Our target is a GlxA-family transcriptional regulator with an amidase domain, from Nonomuraea; the sequence used may be just one domain of it. The site is largely helical, mixes hydrophobic and charged side chains, and takes in nearby loops.

Here is the target: MAAVAMDGVSAFAPGGGDSSLTGVIDWLLANLDRPVSIGELARRALMSERTFNRRFKAVTGTTPYSWLLTRRLERAAALLETTEPSVEKVARRVGYNTVAVFRQQFTKRHGIGPRAYRMKFRQE

And here is the starting binder, a nanobody: QVQLQESGGGLVQAGGSLRLSCAASGSISNVIYLTWYRQAPGKQREWVATMLRGGFLEYASSVEGRFTLSRDNAKNTVYLQMNSLKPEDTAVYYCNLKIGRDRYWGQGTQVTVSS

In silico complex, binder last:
């Protein structure tokens, strides 16, 4: 059950390339609901923070923080599009402690709020 | 271009099992999710189950515990194992794949559960 989902690599293919970094990305995707620090990620990748940031950007094109925000809001959109749990439950599943912060960041990213997003998708 | 092919539908008696397949072909990268929906005659399309990026699985309450998602990465195929089938599960089952911003639908496979 090796679930690997990384931008630029097939979501259904085994992890490739930098295996320590791929492992951290897999871990992040499995733990989107948790707070993490760059130090923790670097330790998981067996790298210094400076090396981790450099390699992370080389592979993903962005910083770990921006990547994590993007993945959280992407998963939230996917849950709103496809599943039934409430906006509040979706927010918690993607790592937000308060629905208000989630709504603000989701709206900034997608242009409309989470409930409106869900309703628009289901009508189309 | 991406194409989806559902298979595995058919006629089965209540309590039986079927395994549906959704095979994807074409230029496949950046998969966000694959979702099964179903639609019975005269009813609205209903969400069944979703596999999200990272391998996370979500199930509708009506099928949780009876249906199981799995995948074969070498074949770019997601499976829906349906056990303990009920007449209420009778529907056309569709898979839906999101790659980047685009969504793709299969043509559907009929599942009929007789009492």
């Amino acid at each position: 059950m090796a679930a690997v989902a990384m931008d630029g690599v097939s979501a259904f293919a085994p992890g490739g390339g930098d295996s320590s970094l791929t492992g951290v990305i897999d871990w992040l995707l499995a733990n989107l609901d948790r707070p993490v620090s760059i130090g923790e990620l670097a330790r998981r990748a067996l790298m210094s923070e400076r090396t981790f940031n450099r390699r992370f950007k080389a592979v993903t094109g962005t910083t770990p923080y921006s990547w994590l925000l993007t993945r959280r809001l992407e998963r939230a959109a996917a849950l709103l599009e496809t599943t039934e749990p409430s906006v509040e439950k979706v927010a918690r599943r993607v790592g937000y402690n308060t629905v208000a912060v989630f709504r603000q960041q989701f709206t900034k990213r997608h242009g409309i709020g989470p409930r409106a997003y869900r309703m628009k998708f289901r009508q189309e | 271009q991406v194409q989806l092919q559902e298979s595995g539908g058919g006629l089965v008696q209540a309590g039986g099992s079927l395994r549906l397949s959704c095979a994807a072909s074409g230029s496949i990268s950046n998969v966000i999710y694959l979702t099964w929906y179903r639609q019975a005659p005269g009813k609205q399309r209903e969400w069944v189950a979703t596999m999200l990026r990272g391998g996370f699985l979500e199930y509708a309450s009506s099928v949780e515990g009876r249906f199981t998602l799995s995948r074969d990465n070498a074949k770019n195929t997601v499976y829906l194992q349906m056990n303990s089938l009920k007449p209420e599960d009778t529907a056309v089952y569709y898979c839906n794949l999101k790659i980047g911003r685009d969504r793709y639908w299969g043509q559907g496979t009929q599942v009929t559960v007789s009492s």

Every structure and outcome we discuss is a computer prediction, with no binding measurement behind it. Numbering runs sequentially along each chain, not by an antibody scheme. Each candidate is made from, and compared with, the best design so far, the incumbent.

## Candidate 1: R53A

We begin in the binder's CDR2, where R53 forms salt bridges with target D7 and E74, lies near the like-charged R71, and hydrogen-bonds through its backbone to R75. The swap R53A is expected to reduce affinity. The binder shifts, keeping the backbone bond but losing both salt bridges, which probably accounts for the cost.

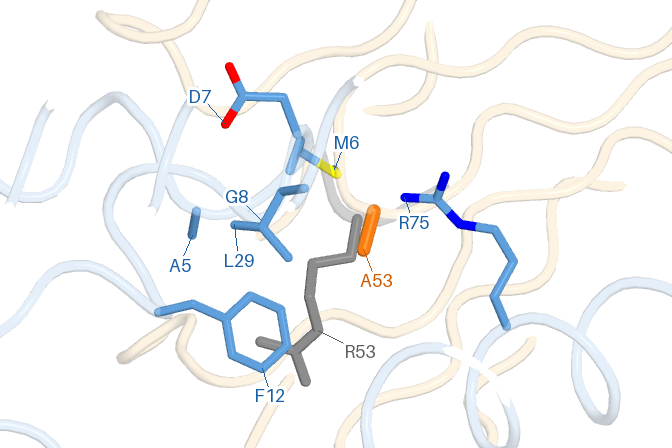
R53A near target D7 and R75, with the old side chain gray, the new one orange and target residues blue. In every panel, a dashed line is a polar contact in that particular model; the text goes by what most predictions agree on, which may be fewer bonds.

## Candidate 2: L52N

Next door, L52N replaces a leucine that rests against target L79. The modelled interface deteriorates sharply, and no reliable pose emerges. Asparagine is similar in size but polar, so it likely suits this hydrophobic contact poorly.

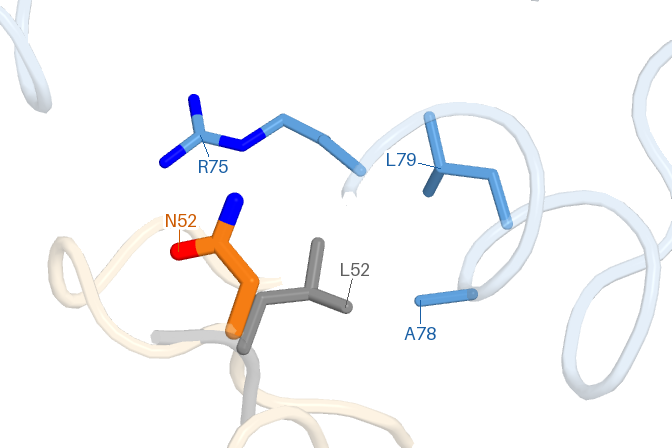
L52N overlaid on the earlier pose, beside target R75, A78 and L79.

## Candidate 3: N30D

In CDR1, N30D puts a negative charge on a residue that only grazes target D7. This is predicted to be advantageous, and it becomes the incumbent. The pose moves and the aspartate has no lasting target contact, so the contacts leave the gain unexplained.

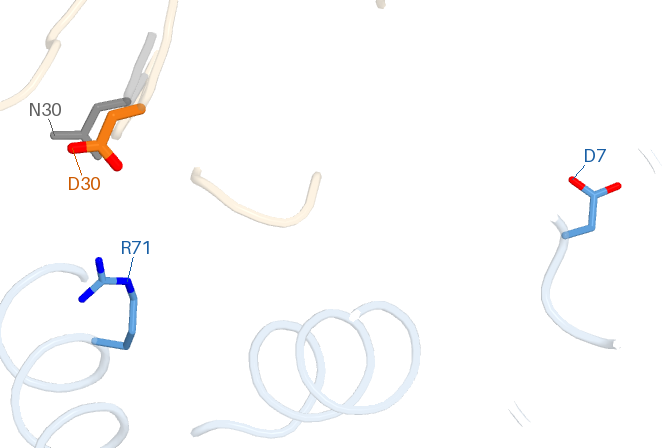
N30D with target D7 and R71.

## Candidate 4: E58V

Binder E58, in CDR2, leans on target L79 and forms a salt bridge with R93. With E58V, the modelled interface improves, and we carry the swap forward. The binder resettles with valine just brushing target L79, T83 and R93. Perhaps a compact, uncharged residue beside that leucine is worth more than the salt bridge.

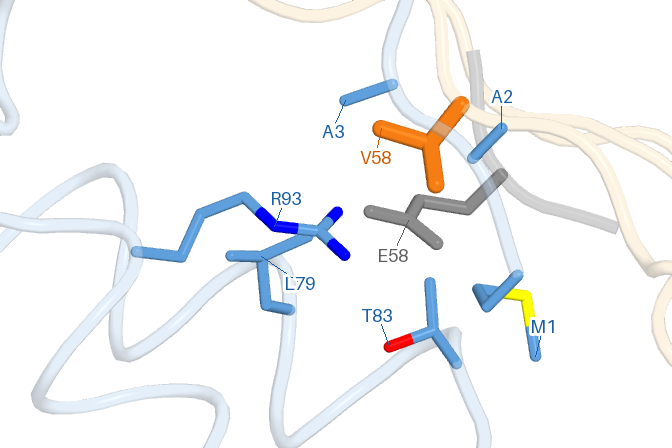
E58V among target L79, T83 and R93.

## Candidate 5: T50L/R53N/L57M

Here CDR2 takes three swaps. Binder T50 hydrogen-bonds to target T82, while binder L57 has no steady partner. Binder R53 now lies against target R71 and E74, retaining the E74 salt bridge and its backbone bond. The combination is predicted to be very damaging, with no dependable pose. Lost polar pairings could be responsible, but we cannot single out one swap.

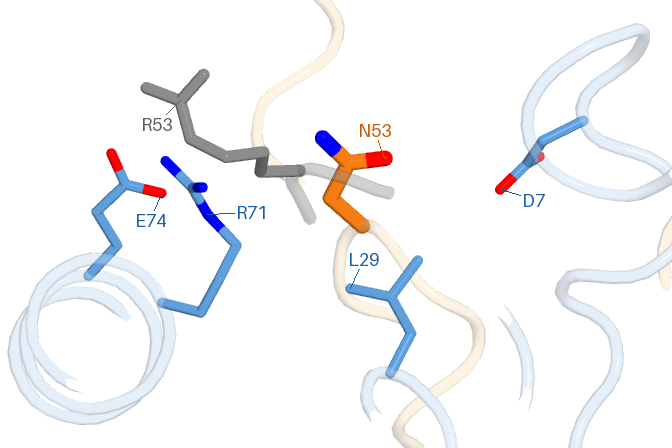
R53N with target D7, R71 and E74.

## Candidate 6: I32T/L34V/F56Y

In CDR1, I32 touches target E74 and L34 makes no regular target contact; in CDR2, F56 lies against target R75. Together these swaps are expected to reduce affinity greatly. In the shifted pose, tyrosine still meets R75, threonine scarcely reaches E74, and valine stays out of contact. Binder K98 also loses its packing against target E81, so the disturbance seems to spread.

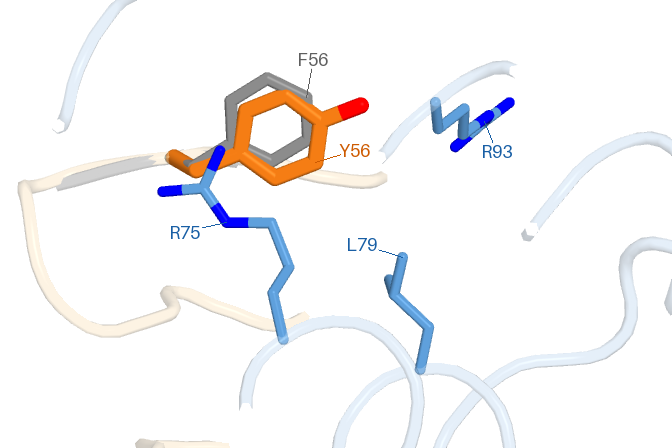
F56Y near target R75 and L79, with the old binder overlaid on the new pose.

## Candidate 7: R53K

R53K keeps the positive charge on the residue that contacts target R71, E74 and R75. The modelled interface deteriorates badly. Lysine merely skims R75, and as the binder moves, its I32 leaves target E74, although its W47 gains target P85. Charge alone appears insufficient in this incumbent; arginine's reach and broad hydrogen-bonding group may matter.

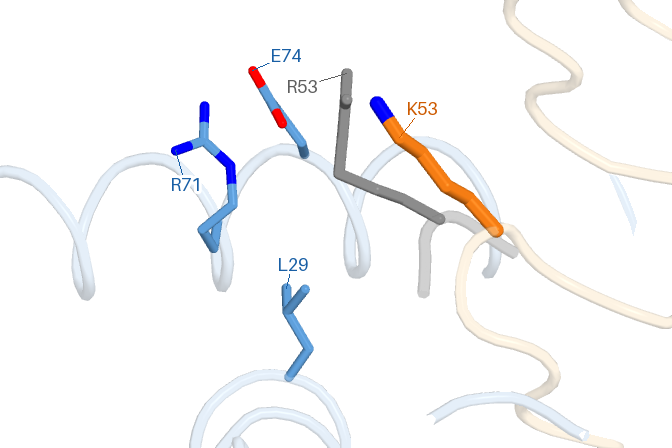
R53K with target L29, R71 and E74.

## Candidate 8: V58I

V58I adds one carbon to the valine at the edge of target L79, T83 and R93. We expect this swap to reduce affinity. Isoleucine does pack against L79, but the pose shifts. Since valine also outperforms glutamate, a smaller residue may let the rest of the binder sit better.

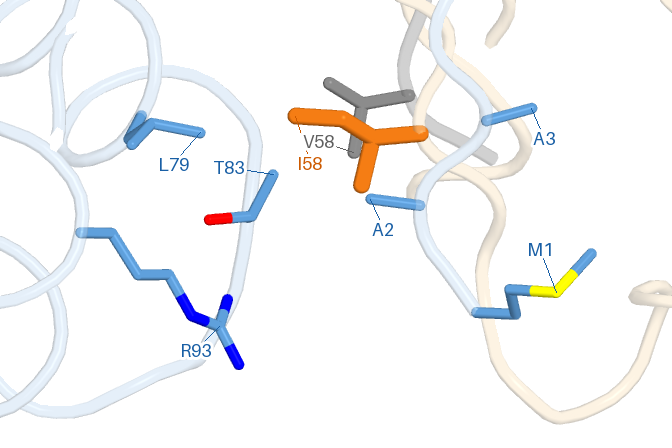
V58I among target L79, T83 and R93.

## Candidate 9: I32T

Now I32T comes alone, changing the CDR1 residue that rests on target E74. It is predicted to be highly damaging. Threonine still contacts E74, from an altered pose, so the contacts offer little explanation; lost nonpolar bulk is one possibility. This swap could by itself account for candidate 6.

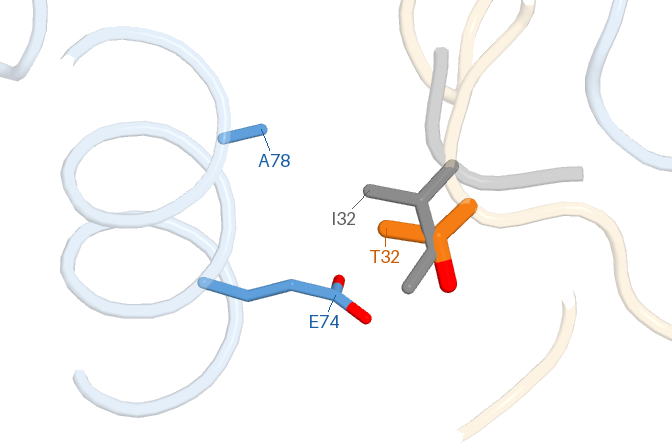
I32T beside target E74 and A78.

## Candidate 10: Y33H

Binder Y33, also in CDR1, covers target A78, E81 and T82 and hydrogen-bonds to E81. With Y33H, the modelled interface deteriorates severely. The binder shifts, and histidine keeps the hydrogen bond and two packing partners but no longer packs against E81. Tyrosine's larger ring apparently supplies something the bond alone cannot.

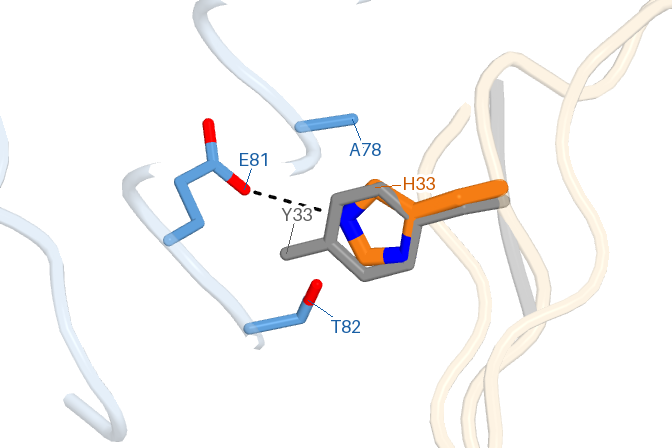
Y33H against target A78, E81 and T82.

## Candidate 11: I32V/Y33L/R103H

These swaps alter the isoleucine on target E74, the tyrosine we just met, and a CDR3 arginine that lightly touches target E81 and F121. A large reduction in affinity is expected, and the binder cannot be placed with confidence. Losing the tyrosine is a plausible cause, given Y33H, though the other swaps may contribute.

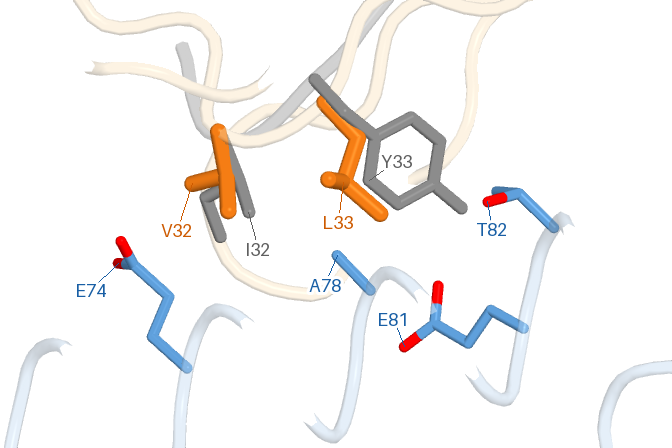
I32V/Y33L overlaid on the earlier pose, with target E74, A78, E81 and T82.

## Candidate 12: I32M/G55F/F56M

Binder I32 and F56 rest on target E74 and R75 respectively, while G55 in CDR2 grazes target M6. Changing all three is predicted to be severely damaging, and no convincing pose results. Flexible methionines may fit less snugly, or the new ring may crowd the loop; we cannot separate these effects.

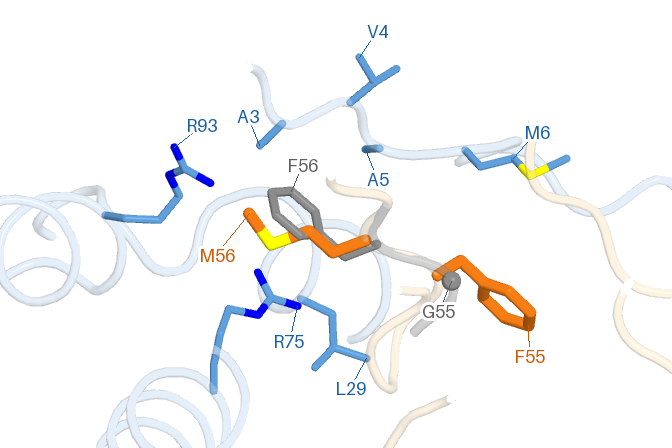
G55F/F56M overlaid on the earlier pose, near target M6, L29 and R75.

## Candidate 13: R53L

R53L puts a hydrophobic side chain where arginine lies along target R71 and pairs with E74. The modelled interface deteriorates steeply, leaving no trustworthy pose. Leucine cannot form a salt bridge, which again suggests that this incumbent depends on arginine's polar contacts.

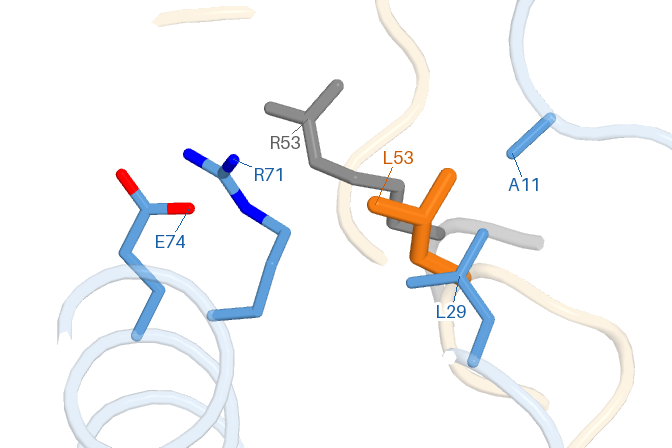
R53L with target L29, R71 and E74.

## Candidate 14: V31A/G54Y/F56Y

V31 in CDR1 has no stable target contact. In CDR2, G54 just reaches target L29, and F56 sits on target R75. This set is expected to enhance affinity, and it becomes the incumbent.

The alanine stays out of contact, but binder Y54 packs against target L29 and R71, and binder Y56 spans target R75 and L79. Aromatic rings suit both leucine and arginine surfaces, which may explain the gain, although no swap is isolated here.

The pose changes too. Framework W47 gains a backbone hydrogen bond to target E84 and contact with P85, and binder T50 packs against target T82. Meanwhile binder I32 leaves target E74, and binder R53 loses both its salt bridge and its closeness to the target's positive R71.

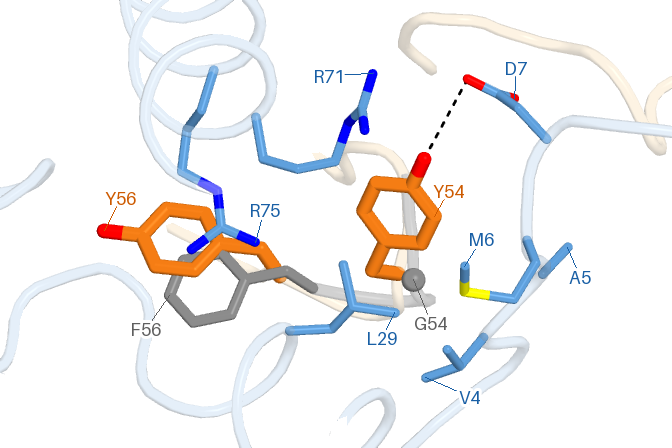
G54Y/F56Y with target L29, R71 and R75.

## Candidate 15: Y54N

Y54N exchanges the ring lying on target L29 and R71 for a small amide. The prediction is that this is very damaging. Asparagine hardly reaches L29 and loses R71, supporting the idea that the ring's packing matters.

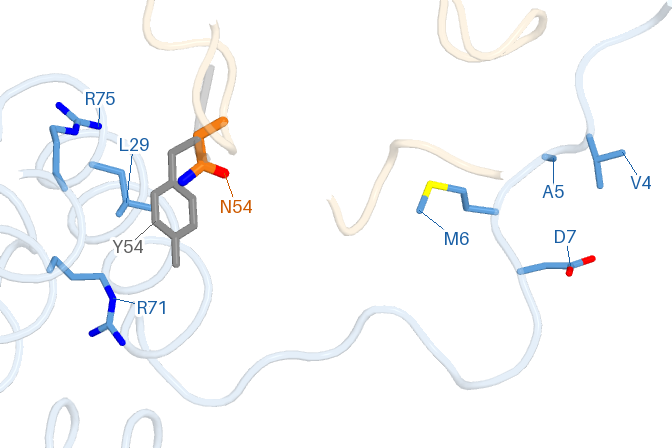
Y54N beside target L29 and R71.

## Candidate 16: Y54I

Y54I offers the same two target residues a branched hydrophobic side chain. Expected affinity falls sharply. Isoleucine holds L29 but not R71, so hydrophobicity alone seems inadequate: the position probably needs a side chain broad enough to cover both.

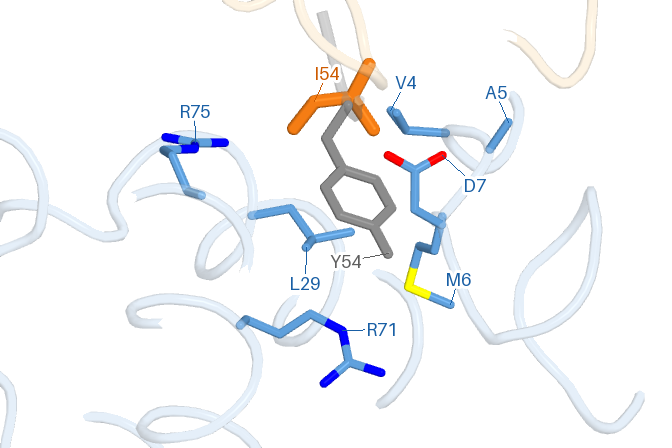
Y54I beside target L29 and R71.

## Candidate 17: R53K

We return to R53K, with the arginine now only brushing target R75. The swap is predicted to be tolerated, with essentially no change, and the incumbent stays. Lysine makes the same faint contact. Unlike in candidate 7, there is no salt bridge to lose, which likely explains the difference.

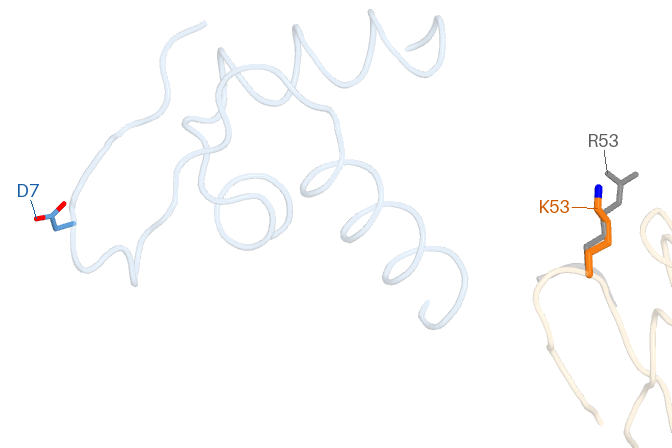
R53K with target D7.

## Candidate 18: I99L

In CDR3, I99L changes a residue with no persistent target contact. The modelled interface is about as good as before, so we keep the incumbent. Leucine finds no partner either, presumably why the swap matters so little.

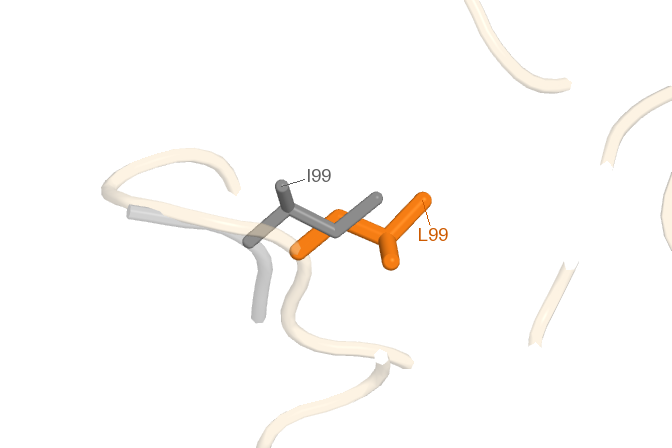
I99L, with no target residue close enough to draw.

## What the predictions favor

The best design overall carries N30D/V31A/G54Y/F56Y/E58V. Its modelled interface is much improved over the start, though predicted with only moderate confidence.

Its sequence is: QVQLQESGGGLVQAGGSLRLSCAASGSISDAIYLTWYRQAPGKQREWVATMLRYGYLVYASSVEGRFTLSRDNAKNTVYLQMNSLKPEDTAVYYCNLKIGRDRYWGQGTQVTVSS

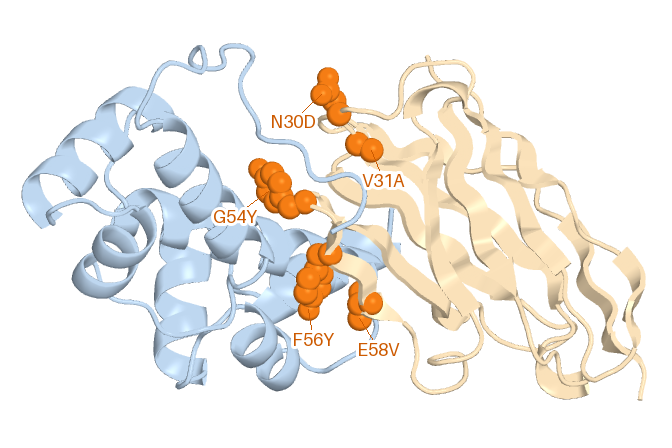
The final complex, with the target pale blue, the binder pale orange and side chains changed from the start as orange spheres.

The predictions favor a binder that surrounds target T82, using Y33, T35, W47 and T50 for packing and Y37 and T50 for hydrogen bonds. Binder Y33 and K98 engage target E81, while binder R103 pairs with target E124 and the backbone of F121. Of these binder positions, only 33 is varied alone, and there tyrosine is strongly preferred to histidine.

In CDR2, they favor hydrophobic L52 against target R75, A78 and L79, a broad aromatic at 54 across target L29 and R71, and compact valine at 58. Tyrosine fits at 56, though its separate contribution is unknown, and aspartate is preferred at binder position 30 for no evident reason.

They argue against asparagine at 52, smaller side chains in place of the tyrosines at 33 and 54, and extra bulk at 58. They also discourage replacing binder I32 or R53 while those residues engage target E74. Once that engagement is gone, lysine is tolerated at 53, so judge each swap in the pose of the design at hand.